User: The target is a plant bHLH transcription factor ACT-like domain-containing protein from Mesangiospermae.

Target sequence: MVSREHKKAGLREQLQLLRSVTHSNAVDKTSILGDAARYIEELKQKVVKLNQEIAHAQSAVKQTTMPKVTVQTLGTGFLIKVVSIKNMPGLLVSVLEAFEELGLHVLEARASCADSFRLEAVGGENQETYVDAHLVKEAVLQAIRKCSEQD

Starting minibinder: MVSEKKKKAFEEILEIILEILEEKDPEKGKKIKILIKRFLKKVTIESEEDQENLEKQILDFVKNN

Co-folded model of the target and the binder:
Amino acid sequence: MVSREHKKAGLREQLQLLRSVTHSNAVDKTSILGDAARYIEELKQKVVKLNQEIAHAQSAVKQTTMPKVTVQTLGTGFLIKVVSIKNMPGLLVSVLEAFEELGLHVLEARASCADSFRLEAVGGENQETYVDAHLVKEAVLQAIRKCSEQD
Amino acid sequence: MVSEKKKKAFEEILEIILEILEEKDPEKGKKIKILIKRFLKKVTIESEEDQENLEKQILDFVKNN
């Protein structure tokens, strides 16, 4: 069991740690504790602000969770843009499988996956099927729905 | 340069994981392997953060299937 002398030495070490963590320049116990209380209040305010930011982001996600798919015809193919706030496992592969089922092959692509999933792909037609922009859009949307339901 | 080393390490890990997927489901795994490899050759990624996140998404997909 720890003696009173060891407890006092441990308290001094804890006070020094508290000074360091709270960036206090004080040397006496009362001032160190006062600086720590102020630092704790600052952290509480940051947590409140962060929780508000999270709540706003969550509300925006609920209102805009529908994936956006646009398809534009190019002279020799399609420009396909996919934007999804939900970064679902398998979303990329599901979209690529939809392209393969339509007989489209990716000629060029740009991808961004920071806060949301974004894919811009140029897809060319194979000679096997005629495909229009509406069919491509619906196939990609269905692939995204299928991915969401399986997860 | 650091990005290049991470990219090579990711490609090595991905190859191993894709082989495991192909062993588990030879037809689906082979198709997915081809699709992913073709896409990676054609994609332009604008930042190192985007590359790391995209690589993680592909890896998580392969691990969960």

Model: All structures and binding outcomes here are predictions from computer models, not measurements.

User: What does F61Y do to the binder?

Model: This candidate is predicted to bind more tightly and becomes the parent sequence. In the binder's third helix, Tyr61 rests on the target's Gly90 and Val93, just as Phe61 does. Binder residues Ile36 and Ile58 actually lose some packing, so the contacts don't explain the gain.

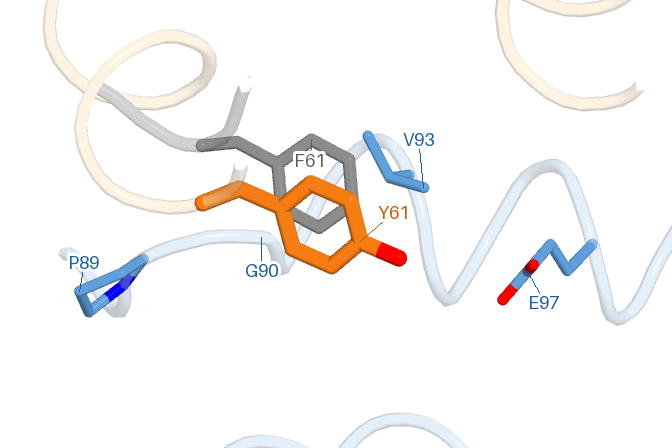
F61Y near target Pro89, Gly90, Val93 and Glu97, with the old side chain gray, the new one orange and target residues blue. Only one of the repeated predictions is pictured each time, with dashes for its possible hydrogen bonds; the text goes by what most predictions agree on, which may be fewer bonds.

User: What about R38K, T44W and L54W together?

Model: Predicted binding is about the same, so the parent stays. In the second helix, Lys38 gives up Arg38's salt bridge to target Glu100. On the binder's strand, Trp44 keeps the backbone hydrogen bonds and adds packing on target Arg110. In the third helix, Trp54 retains Leu54's contact with target Leu92 and also reaches Ala111, Ser112, Cys113 and Phe117. Gains and losses may cancel.

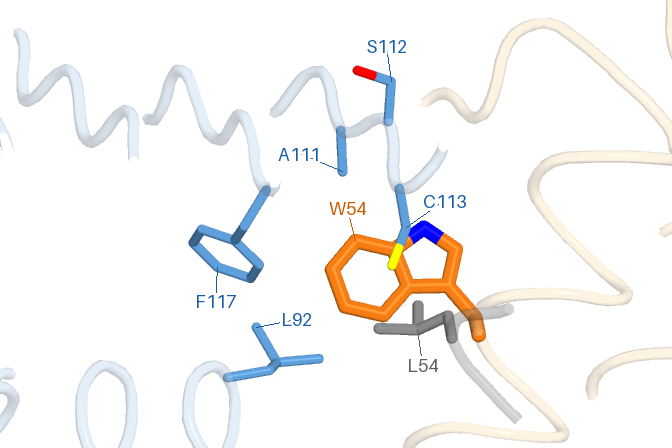
L54W with target Leu92, Ala111, Ser112, Cys113 and Phe117.

User: How does a candidate with F39L, E49D and L54Q fare?

Model: It is predicted to bind far more weakly, and no reliable bound arrangement emerges. The parent's Phe39, in the second helix, sits against target Leu92, Leu96, Ala109 and Leu119. Leucine may underfill that hydrophobic patch, and polar Gln54 may suit Leu92 poorly, while Glu49 only grazes target Cys113 to begin with. No single change can be blamed.

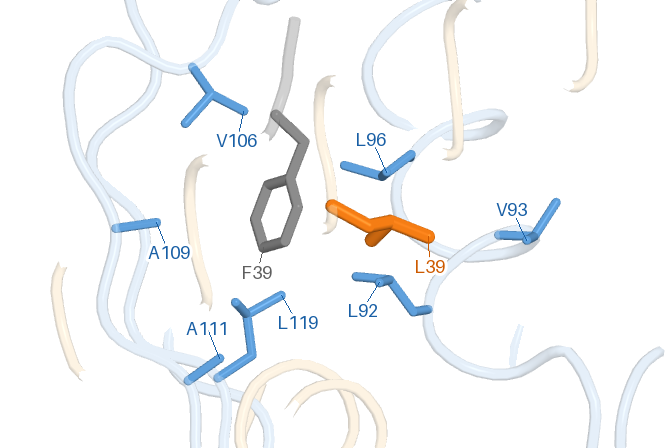
F39L, overlaid on the parent's pose, with target Leu92, Leu96, Ala109 and Leu119.

User: And L35I alone?

Model: Binding is predicted to be essentially unchanged, and the parent is kept. Leu35, in the second helix, lies against target Glu97 and Glu100, whereas Ile35 touches Leu96 and Glu100, and binder Ile32 picks up Glu97. An equally large hydrophobic side chain seems to serve.

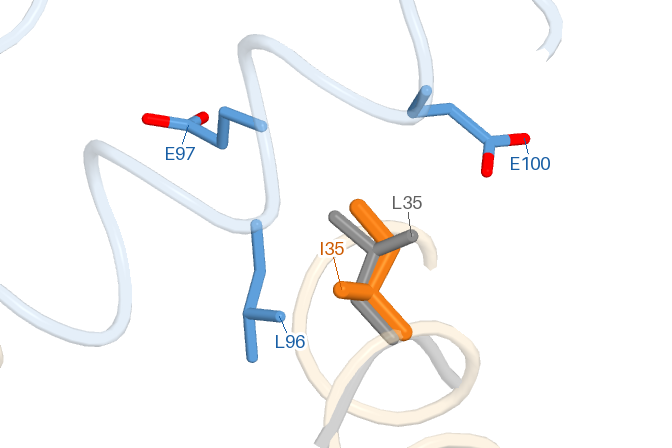
L35I beside target Leu96, Glu97 and Glu100.

User: What happens with I32V, K42Q and Y61W?

Model: The candidate is predicted to bind more weakly and is set aside. All three positions keep their target partners: Val93 for Val32, Val106, Leu107 and Ala109 for Gln42, and Gly90 and Val93 for Trp61. Binder residues Gln57 and Ile58 even gain contacts, so the cause is unclear.

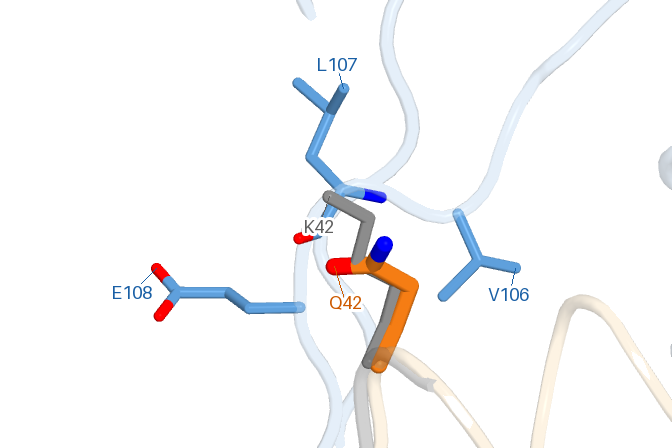
K42Q near target Val106, Leu107 and Glu108.

User: Suppose the changes are L35H, I45M and E49F.

Model: Much weaker binding is predicted, with no dependable placement on the target. In the parent, Ile45 and Glu49 only brush target Ala111 and Cys113, while Leu35 packs against the target's helix. Polar histidine may fit poorly there, though any of the three could be responsible.

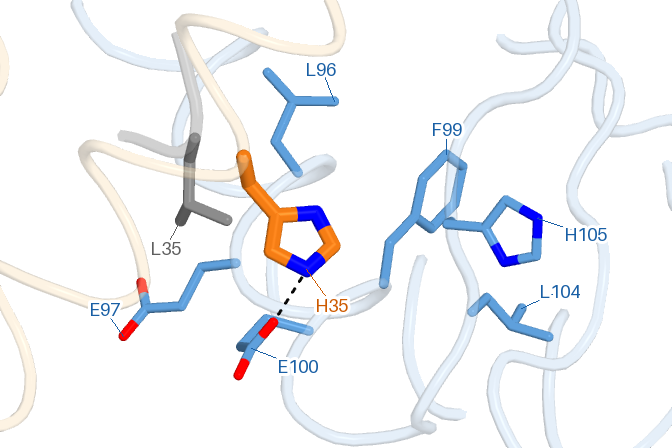
L35H among target Leu96, Glu97, Phe99 and Glu100.

User: What comes of I36M, K42R and N53Q?

Model: This combination is predicted to bind more tightly and is the new parent. In the second helix, flexible Met36 settles on target Leu92, which Ile36 hardly reaches. Arg42 keeps lysine's contacts. In the third helix, Gln53 trades a hydrogen bond to target Cys113's backbone for added packing on Ala114. Elsewhere, binder Glu46 gains a backbone hydrogen bond with target Ala111, and binder Phe39 reaches Val106. The credit can't be divided from this candidate.

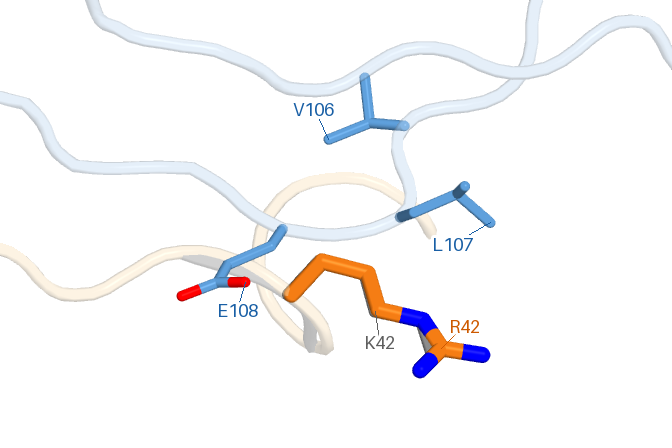
K42R alongside target Val106, Leu107 and Glu108.

User: What does T44H do?

Model: It is predicted to bind more weakly, so Thr44 stays. Both residues make backbone hydrogen bonds with target Ala109 and Ala111, pairing strand with strand, and histidine adds packing on Arg110. Threonine's preference for strands might matter, but that is uncertain, since the earlier candidate containing Trp44 holds level.

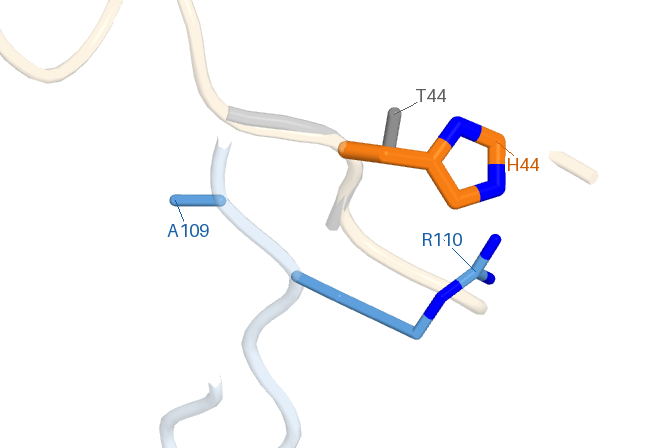
T44H next to target Ala109 and Arg110.

User: And if K24R, L35I and T44H are combined?

Model: The prediction is weaker binding than the parent, which stays. Position 24, in the first helix, has no lasting target contact with either residue, and Ile35 and His44 keep their predecessors' partners. Binder Met36 and Leu54 lose target Leu92, however, and Glu46 loses its backbone bond. T44H could be enough to explain the drop, given its effect alone.

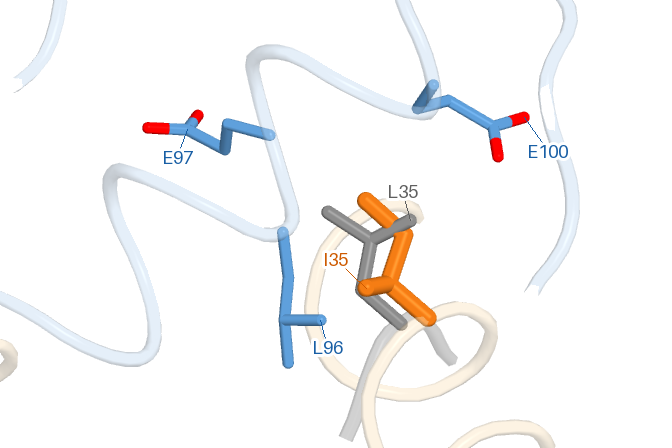
L35I against target Leu96, Glu97 and Glu100.

User: How about L54Y?

Model: This candidate is predicted to bind more weakly and isn't kept. Tyr54 touches target Ala111 and Cys113 but abandons Leu54's partner, Leu92. That hydrophobic contact may matter more than small size, because Trp54 preserves it in a candidate with no predicted loss.

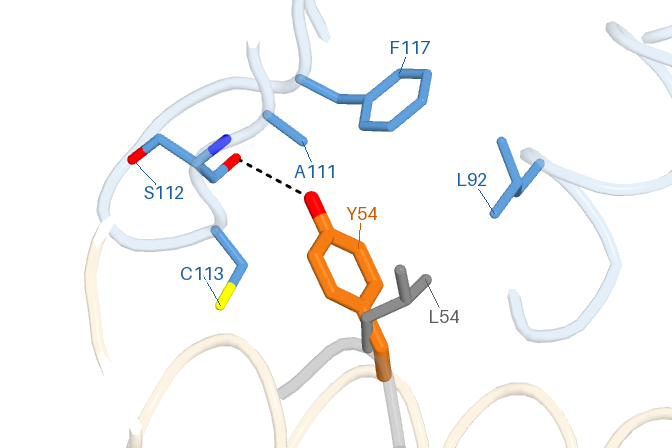
L54Y with target Leu92, Ala111, Cys113 and Phe117.

User: What is the effect of L35T?

Model: The binder is predicted to bind far more weakly, so Leu35 remains. In this parent, leucine covers target Leu96, Glu97 and Glu100. Threonine still packs on Leu96 but offers Glu100 a hydrogen bond instead, and binder Met36, Glu46 and Tyr61 each lose a contact. The position apparently needs hydrophobic bulk, even beside acidic residues, whose side chains have nonpolar stems.

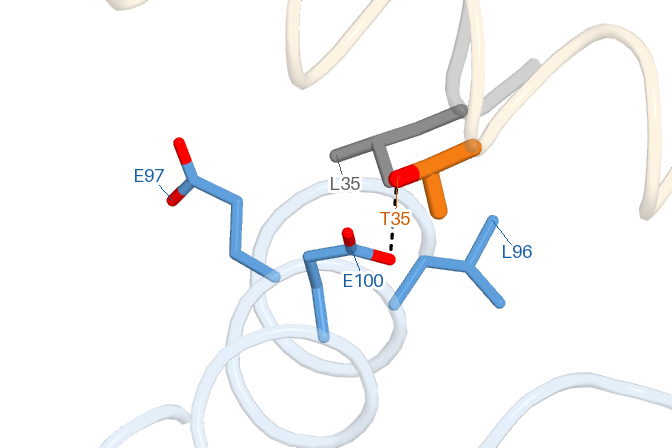
L35T near target Leu96, Glu97 and Glu100.

User: What about F39Y, I45Y and Y61G?

Model: Predicted binding is far weaker, and the models settle on no convincing complex. Tyr39 would bring a hydroxyl into the hydrophobic patch under Phe39, and Tyr45 adds bulk where isoleucine scarcely meets target Ala111. Gly61 removes the ring covering target Pro89, Gly90 and Val93, and may loosen the helix. These possible costs can't be separated.

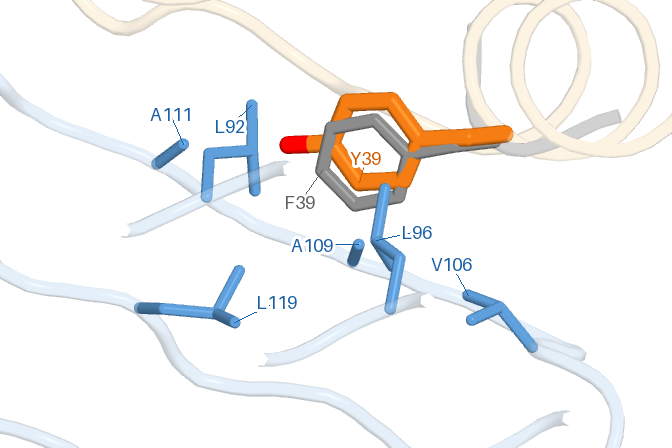
F39Y among target Leu92, Leu96, Val106, Ala109 and Leu119.

User: How do L35A, R38N and Q57F work out?

Model: Together they are predicted to bind much more weakly, and they are dropped. Ala35 hardly reaches target Leu96 and Glu100. Asn38 replaces the Glu100 salt bridge with a hydrogen bond to target Val106's backbone. In the third helix, Phe57 touches target Asn87 but cannot make glutamine's hydrogen bond. The loss of bulk at 35 echoes L35T, though all three may contribute.

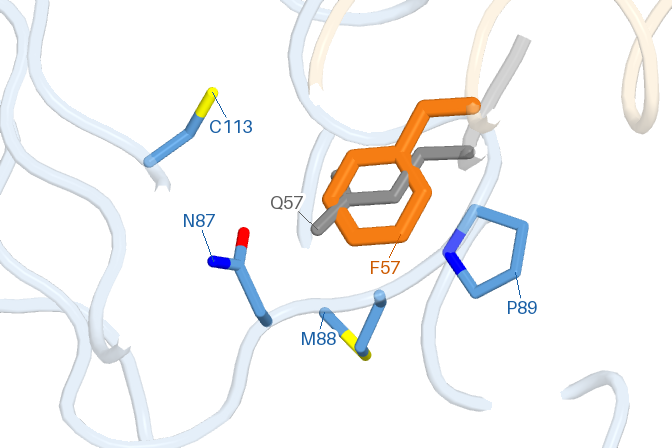
Q57F beside target Asn87, Met88, Pro89 and Cys113.

User: What does R42A do by itself?

Model: It is predicted to bind far more weakly, leaving the parent in place. Ala42 keeps the packing on target Val106 and Leu107 and the backbone bond to Ala109, and also touches Glu108. Yet binder Phe39 loses Val106, and Glu46 loses its bond to Ala111. A long, positive side chain may help seat this region near acidic Glu108, although no salt bridge is seen.

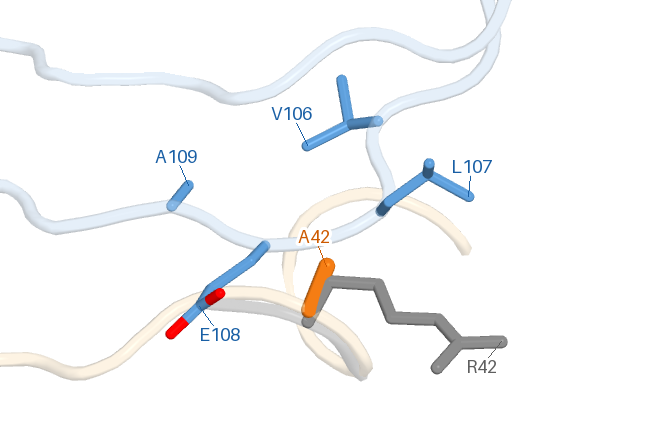
R42A with target Val106, Leu107, Glu108 and Ala109.

User: And R42K?

Model: This candidate is predicted to bind about as tightly as the parent, which retains Arg42. Lysine makes the same contacts and is also long and positive. That suggests the earlier three-change gain owes more to I36M, N53Q or both than to K42R.

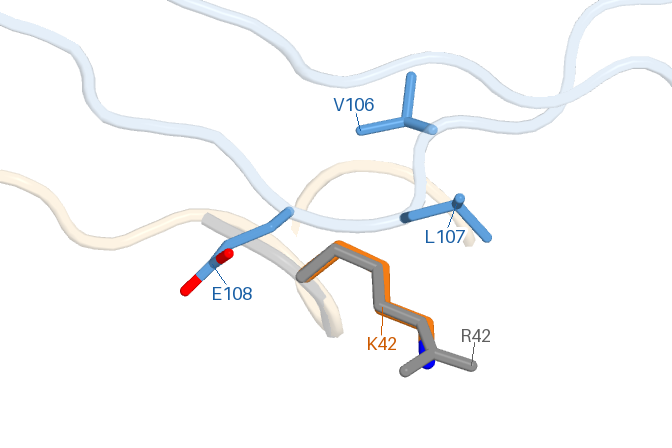
R42K next to target Val106, Leu107 and Glu108.

User: What happens with I13R?

Model: Tighter binding is predicted, and the change is carried forward. Position 13 lies in the first helix, where neither isoleucine nor arginine makes steady contact with the target. The effect may come through the binder's fold or charge, but the contacts give no explanation.

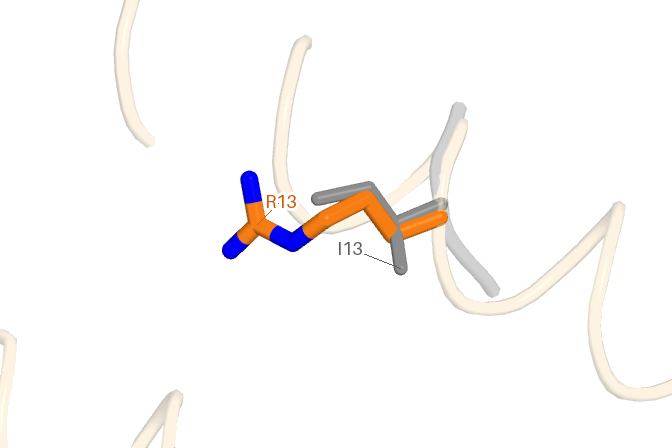
I13R, with no target residue close enough to be drawn.

User: Which design is best overall, and what does this target want?

Model: The best carries I13R, I36M, K42R, N53Q and F61Y. It is predicted to bind far more tightly than the starting design, with a confidently modelled interface.

Final sequence: MVSEKKKKAFEERLEIILEILEEKDPEKGKKIKILMKRFLKRVTIESEEDQEQLEKQILDYVKNN

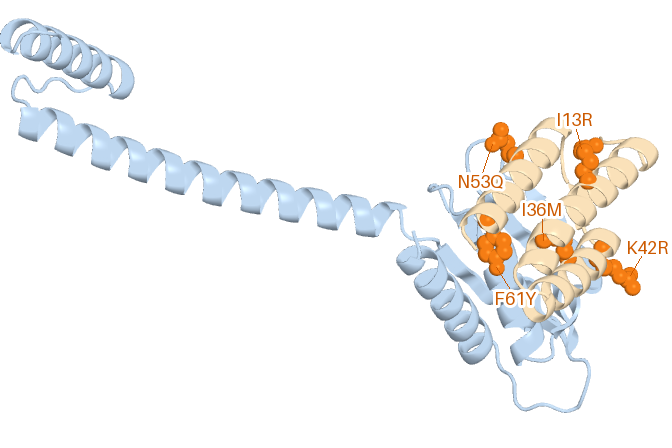
The whole final complex, with the target pale blue, the binder pale orange and side chains that differ from the start as orange spheres.

The predictions favor a hydrophobic center, with binder Phe39, Met36 and Leu54 gathered on target Leu92, and Ile32 on Val93. Position 35 needs leucine or isoleucine against the target's helix, and tyrosine is preferred to phenylalanine at 61, over target Pro89, Gly90 and Val93.

They also favor backbone pairing from binder positions 42, 44 and 46 to target Ala109 and Ala111, with arginine or lysine at 42 and threonine over histidine at 44. Around the edge, binder Arg38 and Glu46 form salt bridges with target Glu100 and Arg110, while binder Asp50, Gln53 and Gln57 meet the target's loops, though none of these is tested alone.

The changes to avoid are small or polar side chains at 35, alanine at 42 and tyrosine at 54. Replacing Phe39 also looks risky, though that evidence comes only from combined changes.